# Mutations in a minibinder for a DjlA N-terminal domain protein

The binder covers a mostly helical surface of its target, where aliphatic and aromatic side chains are bordered by polar residues and short loops. The target is a co-chaperone DjlA N-terminal domain-containing protein from Alphaproteobacteria, and the 89-residue minibinder meets it mainly through its own third and fourth helices.

Target sequence: MIAFLKSLLSDESDKAAVSLPNEERVATAALLVEAALSDNDFQDVERDAITAVLVRHYGISDADAREVVHQAEIAHAESEQLFYFTRTIKDSFPFESRVQMIEMLWEIAYADGKLSKFEANLVRRIAGLIYVSDRDRGDARKRVMARLGIKED

Starting binder sequence: SREEFFRGRANAERLYQAMMPRRGEFANILDPQPALSIIFSVLLSIAAELRAAGYRIPSSLLILVALRVLADFPKRLKELEREAAEANQ

The two are predicted to dock like this:
Amino acid sequence: MIAFLKSLLSDESDKAAVSLPNEERVATAALLVEAALSDNDFQDVERDAITAVLVRHYGISDADAREVVHQAEIAHAESEQLFYFTRTIKDSFPFESRVQMIEMLWEIAYADGKLSKFEANLVRRIAGLIYVSDRDRGDARKRVMARLGIKED
Amino acid sequence: SREEFFRGRANAERLYQAMMPRRGEFANILDPQPALSIIFSVLLSIAAELRAAGYRIPSSLLILVALRVLADFPKRLKELEREAAEANQ
């Protein structure tokens, strides 16, 4: 695990990663934490190894790298809650209600008149987890856009 | 940062707990589809109040709180139906 993580972050991504914003550094650390947790509980040894790799690749302080890892651990835990909630919804609600939920999530995501890439991916992921097809998700999105007067173009 | 969406657990919990006193607004609901509309309406109303008070409530946090409320909904609907029947006796 530790050797794999060091190998993953020692390649050409170093140069691109130096110019990346903090959100992308958090996303990278979240992927590394996810990989570490897929086999075992996240241990101090693994945390220290990922921290050291982030210091090396991004040229940031140890304290900043530990904060990035901490944020990634929280994001992973929140992702586990998402799987729990969506499984419960899938098992408890009929199909038509699940489609209505997706339509209402699109309304929340479009509240500003704009749809961020993050929110679009979140609703798409939720729809997959509650067994709403790509077609029904897309039709629900179009209904919301029509109600709000939003054009794709 | 502590205000980032991934660390919005305190604001998510504040929003969820604000729903609890208003669960009686679901008392007239025996059909999931009308209940869903009311739940989202109440959630959006509370989110607007929290935003006006200065709390940062991004749309993605609203989406996650909505899922939490909906995951609890089957149990809470049965509780609300029972409470409404008892209170109206």

Structures and outcomes alike come from computed models of the interface, not from measurements. Each candidate is made from the best design so far, the incumbent, and is compared with it. All mutations are in the binder.

## The middle of helix 4

The first candidate combines F6Y in helix 1 with L67W in helix 4. Binder Phe6 only grazes target Ile74, while Leu67 rests among target Phe85, Ile89 and Ile126. The pair is predicted to weaken binding greatly. No reliable bound arrangement emerges, so there are no new contacts to interpret. Tryptophan may be too bulky for the leucine's site, although its effect is not separated from that of F6Y.

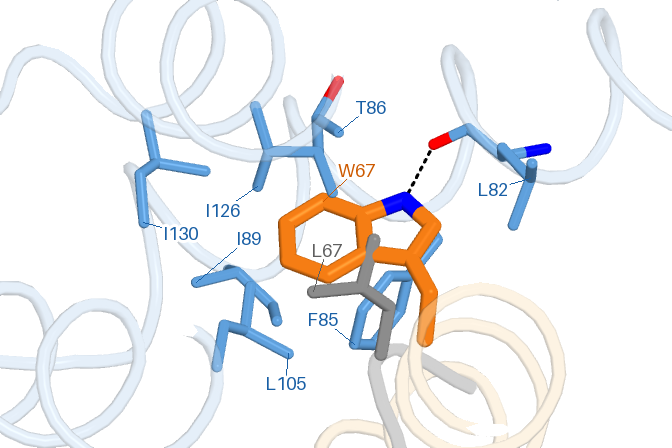
L67W is shown near target Phe85, Ile89 and Ile126, with the old side chain gray, the new one orange and target residues blue. These views use one predicted model apiece and draw its polar contacts as dashes; the text goes by what most predictions agree on, which may be fewer bonds.

The next candidate carries I63V and L67K. Binder Ile63 lies against target Leu105, Ile108 and Leu122, one helical turn from the hydrophobic site that Leu67 occupies. The predicted loss is large, and again the binder cannot be placed with confidence. Burying a lysine charge among nonpolar side chains is a plausible cause, and the shorter valine may also leave a gap.

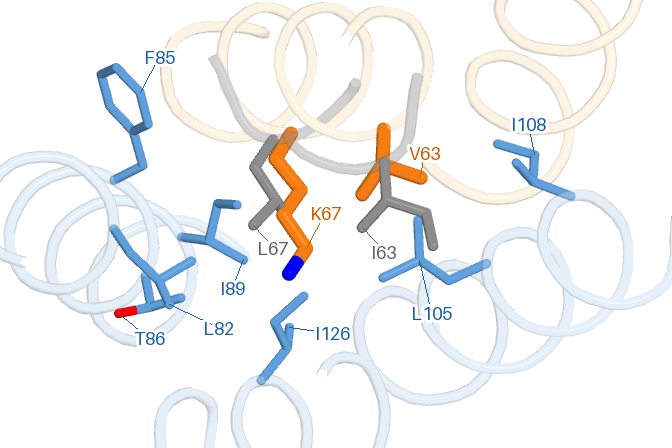
L67K and I63V are laid onto the incumbent's pose, near target Phe85, Ile89, Leu105, Ile108 and Ile126.

A71I enlarges a binder alanine that touches target Phe85 and Thr88. This candidate scores far below the starting design, which remains the incumbent. The variant has no dependable pose, but the single mutation suggests that the helix lies too close to the target here to admit a larger, branched side chain.

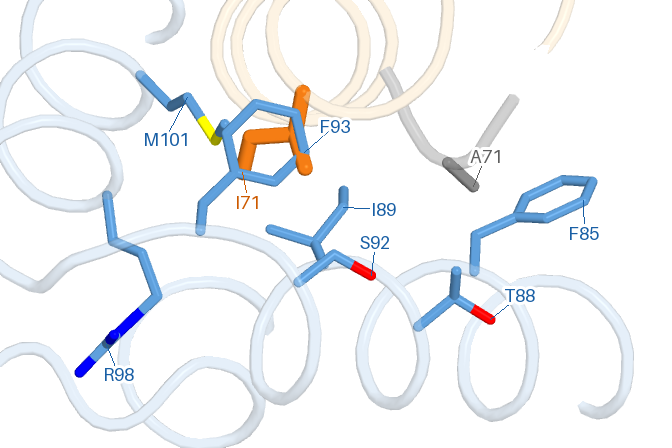
A71I is laid onto the incumbent's pose, beside target Phe85, Thr88 and Ile89.

## Helix 4 and the helix 1 margin

S59K and F73Y alter opposite ends of the helix 4 contact. Binder Ser59 touches target Ile108 and hydrogen bonds to its backbone, while Phe73 leans on target Phe93. Together the mutations are predicted to strengthen binding, and both are carried forward. Lys59 keeps the Ile108 contact, forms salt bridges with target Asp112 and Glu119, and hydrogen bonds to the backbone of target Ala109 and Lys114. Tyr73 stays against Phe93, and binder Leu36 gains contact with target Met104. The lysine probably contributes more, since carboxylates and backbone carbonyls suit its positive charge, but neither mutation is tested alone.

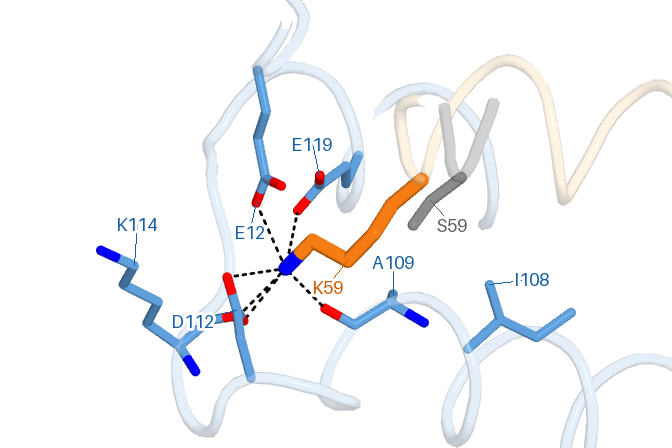
S59K is shown with target Ile108, Ala109, Asp112, Lys114 and Glu119.

F6E puts an acid in place of the helix 1 phenylalanine, which in this incumbent lies against target Ile74. Predicted binding is essentially unchanged, and the mutation is not kept. Glu6 makes no persistent contact with the target, which suggests that the ring contributes little. This also points indirectly to L67W as the main burden in the first candidate.

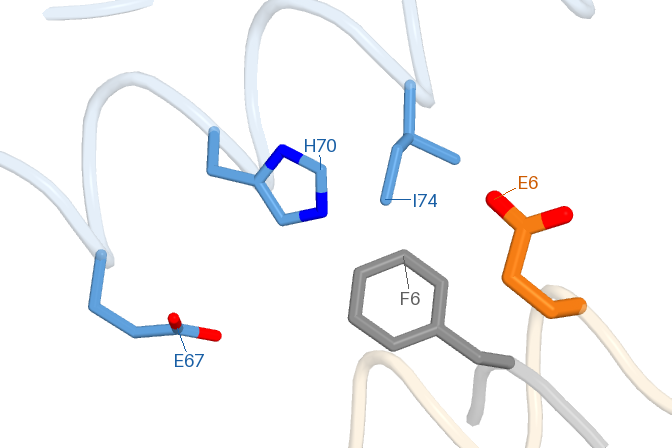
F6E is shown near target Glu67, His70 and Ile74.

I63K introduces a charge where binder Ile63 meets target Leu105, Ile108 and Leu122. The candidate is expected to be a weaker binder. Lys63 keeps those neighbours and forms a salt bridge with target Glu119, but binder Lys59 loses its own bridge to that residue. The lysines appear to compete for the same acid, so a charge enters a hydrophobic site with little in return.

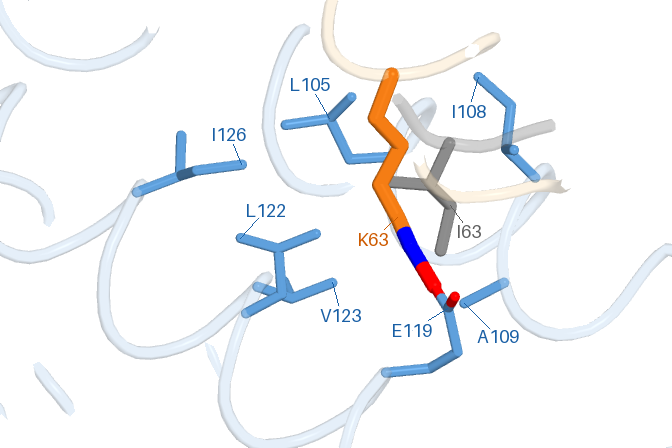
I63K is shown among target Leu105, Ile108, Glu119 and Leu122.

F5R is paired with L70F. Binder Phe5, in helix 1, has no lasting contact with the target, whereas Leu70 in helix 4 sits against target Ile89 and Met101. The result is a predicted gain, and this candidate becomes the incumbent. Arg5 likewise finds no steady partner, while Phe70 keeps the leucine's contacts and reaches target Met104. Helix 3 adjusts, with binder Leu36 trading target Met104 for Phe93, and binder Phe40 trading target Leu105 for Glu107. The larger ring plausibly fills the hydrophobic surface better, though a contribution from Arg5 cannot be excluded.

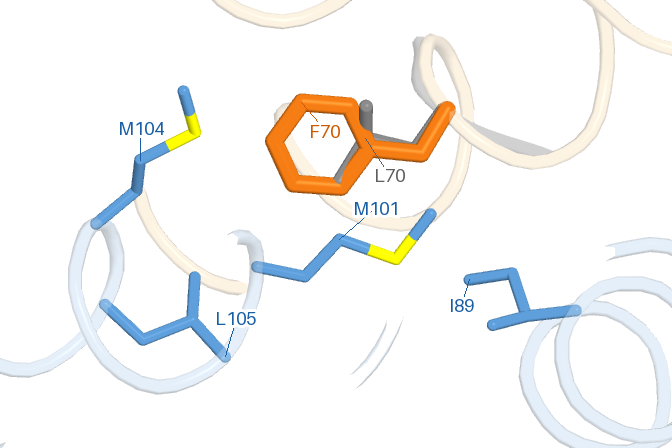
L70F is shown with target Ile89, Met101, Met104 and Leu105.

## The helix 3 face

F40Y adds a hydroxyl to the binder ring that lies across target Met104, Glu107 and Ile108. It scores below the incumbent. Tyr40 touches the same residues, but the binder's pose shifts. Accommodating the hydroxyl may disturb the fit, although the contacts alone do not explain the result.

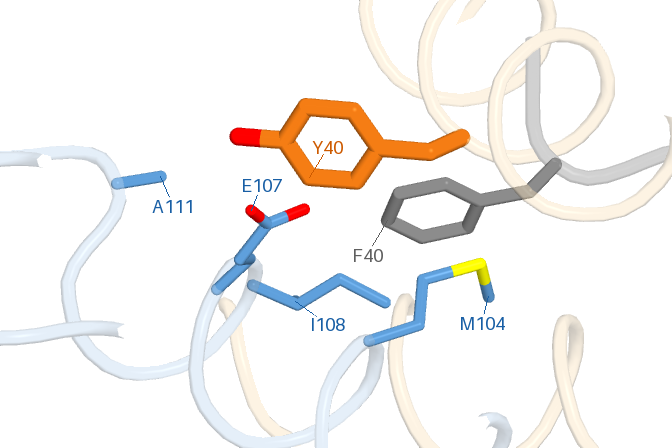
F40Y is shown beside target Met104, Glu107, Ile108 and Ala111.

L36F and S37D change adjacent binder residues. Leu36 nestles among target Phe93, Ser97, Gln100 and Met101, and Ser37 hydrogen bonds to the same Gln100. This candidate is expected to be a much weaker binder. Phe36 exchanges target Ser97 for Met104, Asp37 retains the hydrogen bond, and binder Ala71 picks up target Ile89. These modest changes do not account for so large an effect. Crowding by the ring and partial burial of the aspartate are both possible.

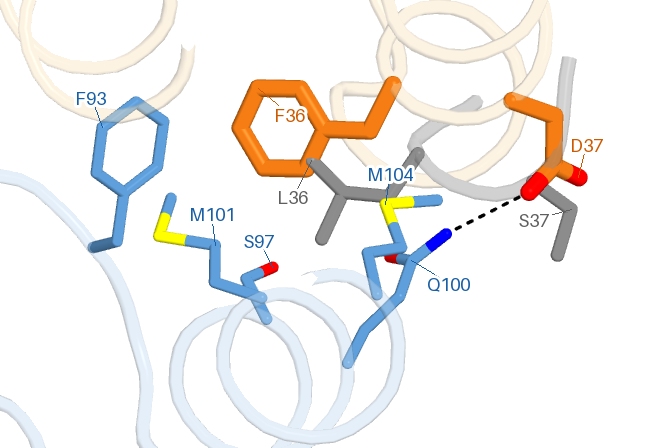
L36F and S37D are shown with target Phe93, Ser97, Gln100, Met101 and Met104.

## Helix 4 from Lys59 to Arg68

K59L replaces the binder lysine that pairs with target Asp112 and Glu119, and the accompanying L62F enlarges a leucine resting on target Ile108. A large predicted loss follows, with no trustworthy placement of the binder. Leucine can form neither the salt bridges nor the side-chain hydrogen bonds of lysine, which is a likely cause, but Phe62 may also crowd the interface.

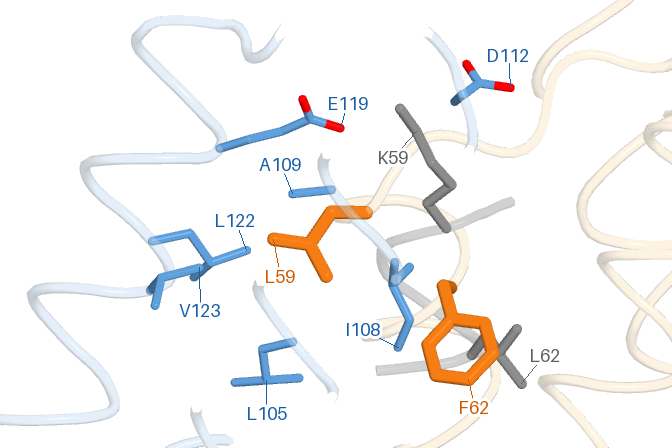
K59L and L62F are shown near target Ile108, Ala109, Asp112 and Glu119.

Another candidate joins L64E to L67W. In the incumbent, binder Leu64 contacts target Glu78, and Leu67 contacts target Ile126. The pair scores far below the incumbent. Glu64 brings a negative charge close to that of Glu78. Trp67 spreads over target Leu82, Phe85, Ile89, Met101, Leu105, Ile126 and Ile130, and binder Ala71 gains target Ile89. Charge repulsion, an oversized ring or both could be responsible. Both candidates containing Trp67 fare badly, so touching more residues need not mean fitting better.

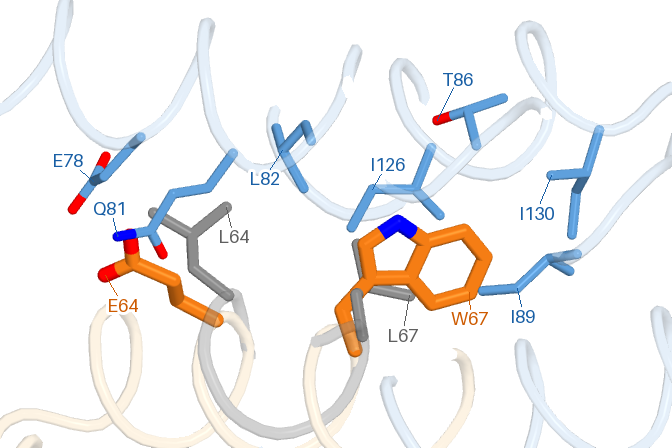
L67W and L64E are shown with target Glu78, Leu82, Ile89, Ile126 and Ile130.

R68K keeps the positive charge of a binder residue that lies against target Phe85. The mutation is predicted to weaken binding. Lys68 still touches Phe85, so the contacts offer no clear explanation. The flat guanidinium group of arginine may sit on an aromatic ring better than the amine of lysine does.

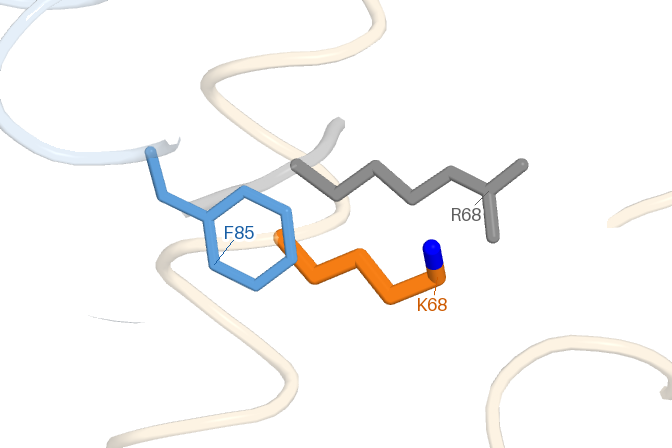
R68K is shown beside target Phe85.

## The flanks of the interface

F40N and L44F lie a turn apart on helix 3. Binder Phe40 covers target Met104, Glu107 and Ile108, while Leu44 only brushes the last of these. The combination brings a predicted loss. Asn40 stays against Met104 and Ile108 and hydrogen bonds to Glu107 and the Met104 backbone, and Phe44 meets target Ile108 and Ala111. Helix 4 also gains contacts, but binder Pro32 and Leu36 both lose target Phe93, and Leu36 loses target Ser97 too. The new interactions seem not to repay the missing ring at position 40 and the looser contact earlier in helix 3, though the mutations cannot be judged separately.

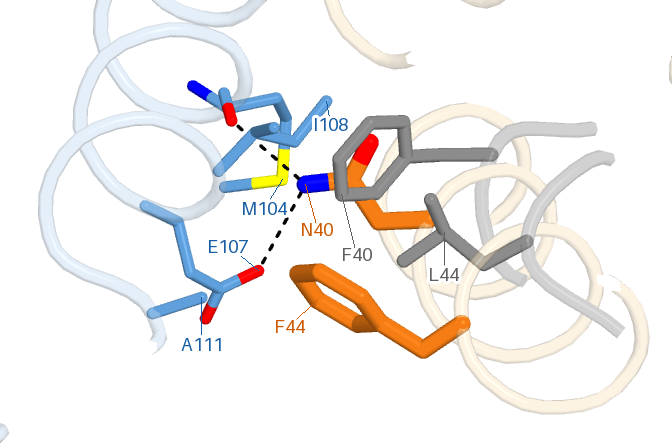
F40N and L44F are shown with target Met104, Glu107, Ile108 and Ala111.

P74G removes a helix 4 proline that presses against target Ser92 and Phe93. This candidate scores above the incumbent and replaces it. Gly74 scarcely reaches those residues, but binder Lys75 now meets target Thr88, and binder Lys78 meets target Ser92. Binder Gln33 no longer lies snugly against target Gln100. Proline constrains the backbone and lacks the amide hydrogen that a helix needs, so removing it may let the following turn settle onto the target.

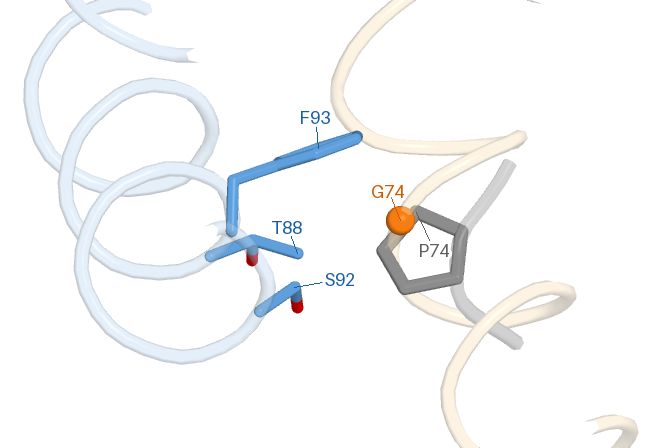
P74G is shown near target Thr88, Ser92 and Phe93.

A66L and K78R both fall on helix 4. Binder Ala66 makes glancing contact with target Leu105 and Ile108, and Lys78 rests on target Ser92. The candidate scores about level with the incumbent, and neither mutation is kept. Leu66 remains a marginal contact, Arg78 adds a hydrogen bond to Ser92, and binder Phe70 loses target Met104. These changes may offset one another, or each may matter little.

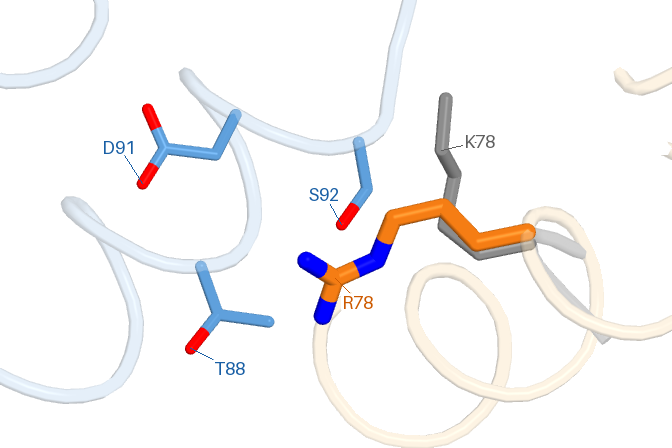
K78R is shown with target Thr88, Asp91 and Ser92.

## The interface as a whole

The best design is the P74G candidate, which also carries F5R, S59K, L70F and F73Y. It is expected to be a much stronger binder than the starting design, and its interface is modelled with confidence.

Final binder sequence: SREERFRGRANAERLYQAMMPRRGEFANILDPQPALSIIFSVLLSIAAELRAAGYRIPKSLLILVALRVFADYGKRLKELEREAAEANQ

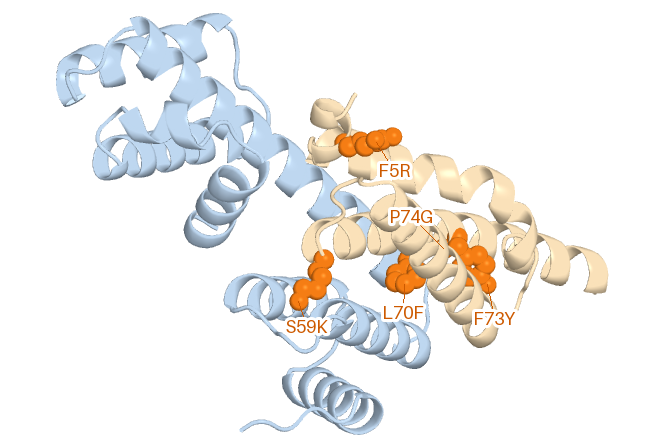
The final complex is shown with the target pale blue, the binder pale orange and the side chains that differ from the start as orange spheres.

The predictions favor a closely fitted hydrophobic core. On binder helix 4, Leu62, Ile63, Leu67, Phe70 and Ala71 cover target Phe85, Ile89, Met101, Met104, Leu105, Ile108, Leu122 and Ile126. Medium aliphatic side chains appear to suit positions 63 and 67, an aromatic ring fits at 70, and 71 is best kept small. On helix 3, the preferred designs retain Leu36 near target Phe93 and Met101, Ser37 at target Gln100, and Phe40 over target Met104 and Ile108.

Around this core, the predictions favor a binder lysine at 59 that reaches target Asp112 and Glu119, arginine over lysine at 68, and glycine over proline at 74, with an aromatic residue at 73 staying against target Phe93. They disfavor a competing lysine at 63, isoleucine at 71 and tyrosine at 40. Paired mutations add less certain warnings against tryptophan or lysine at 67, larger rings at 36 and 62, asparagine at 40, and acids at 37 or at 64, where the binder faces target Glu78.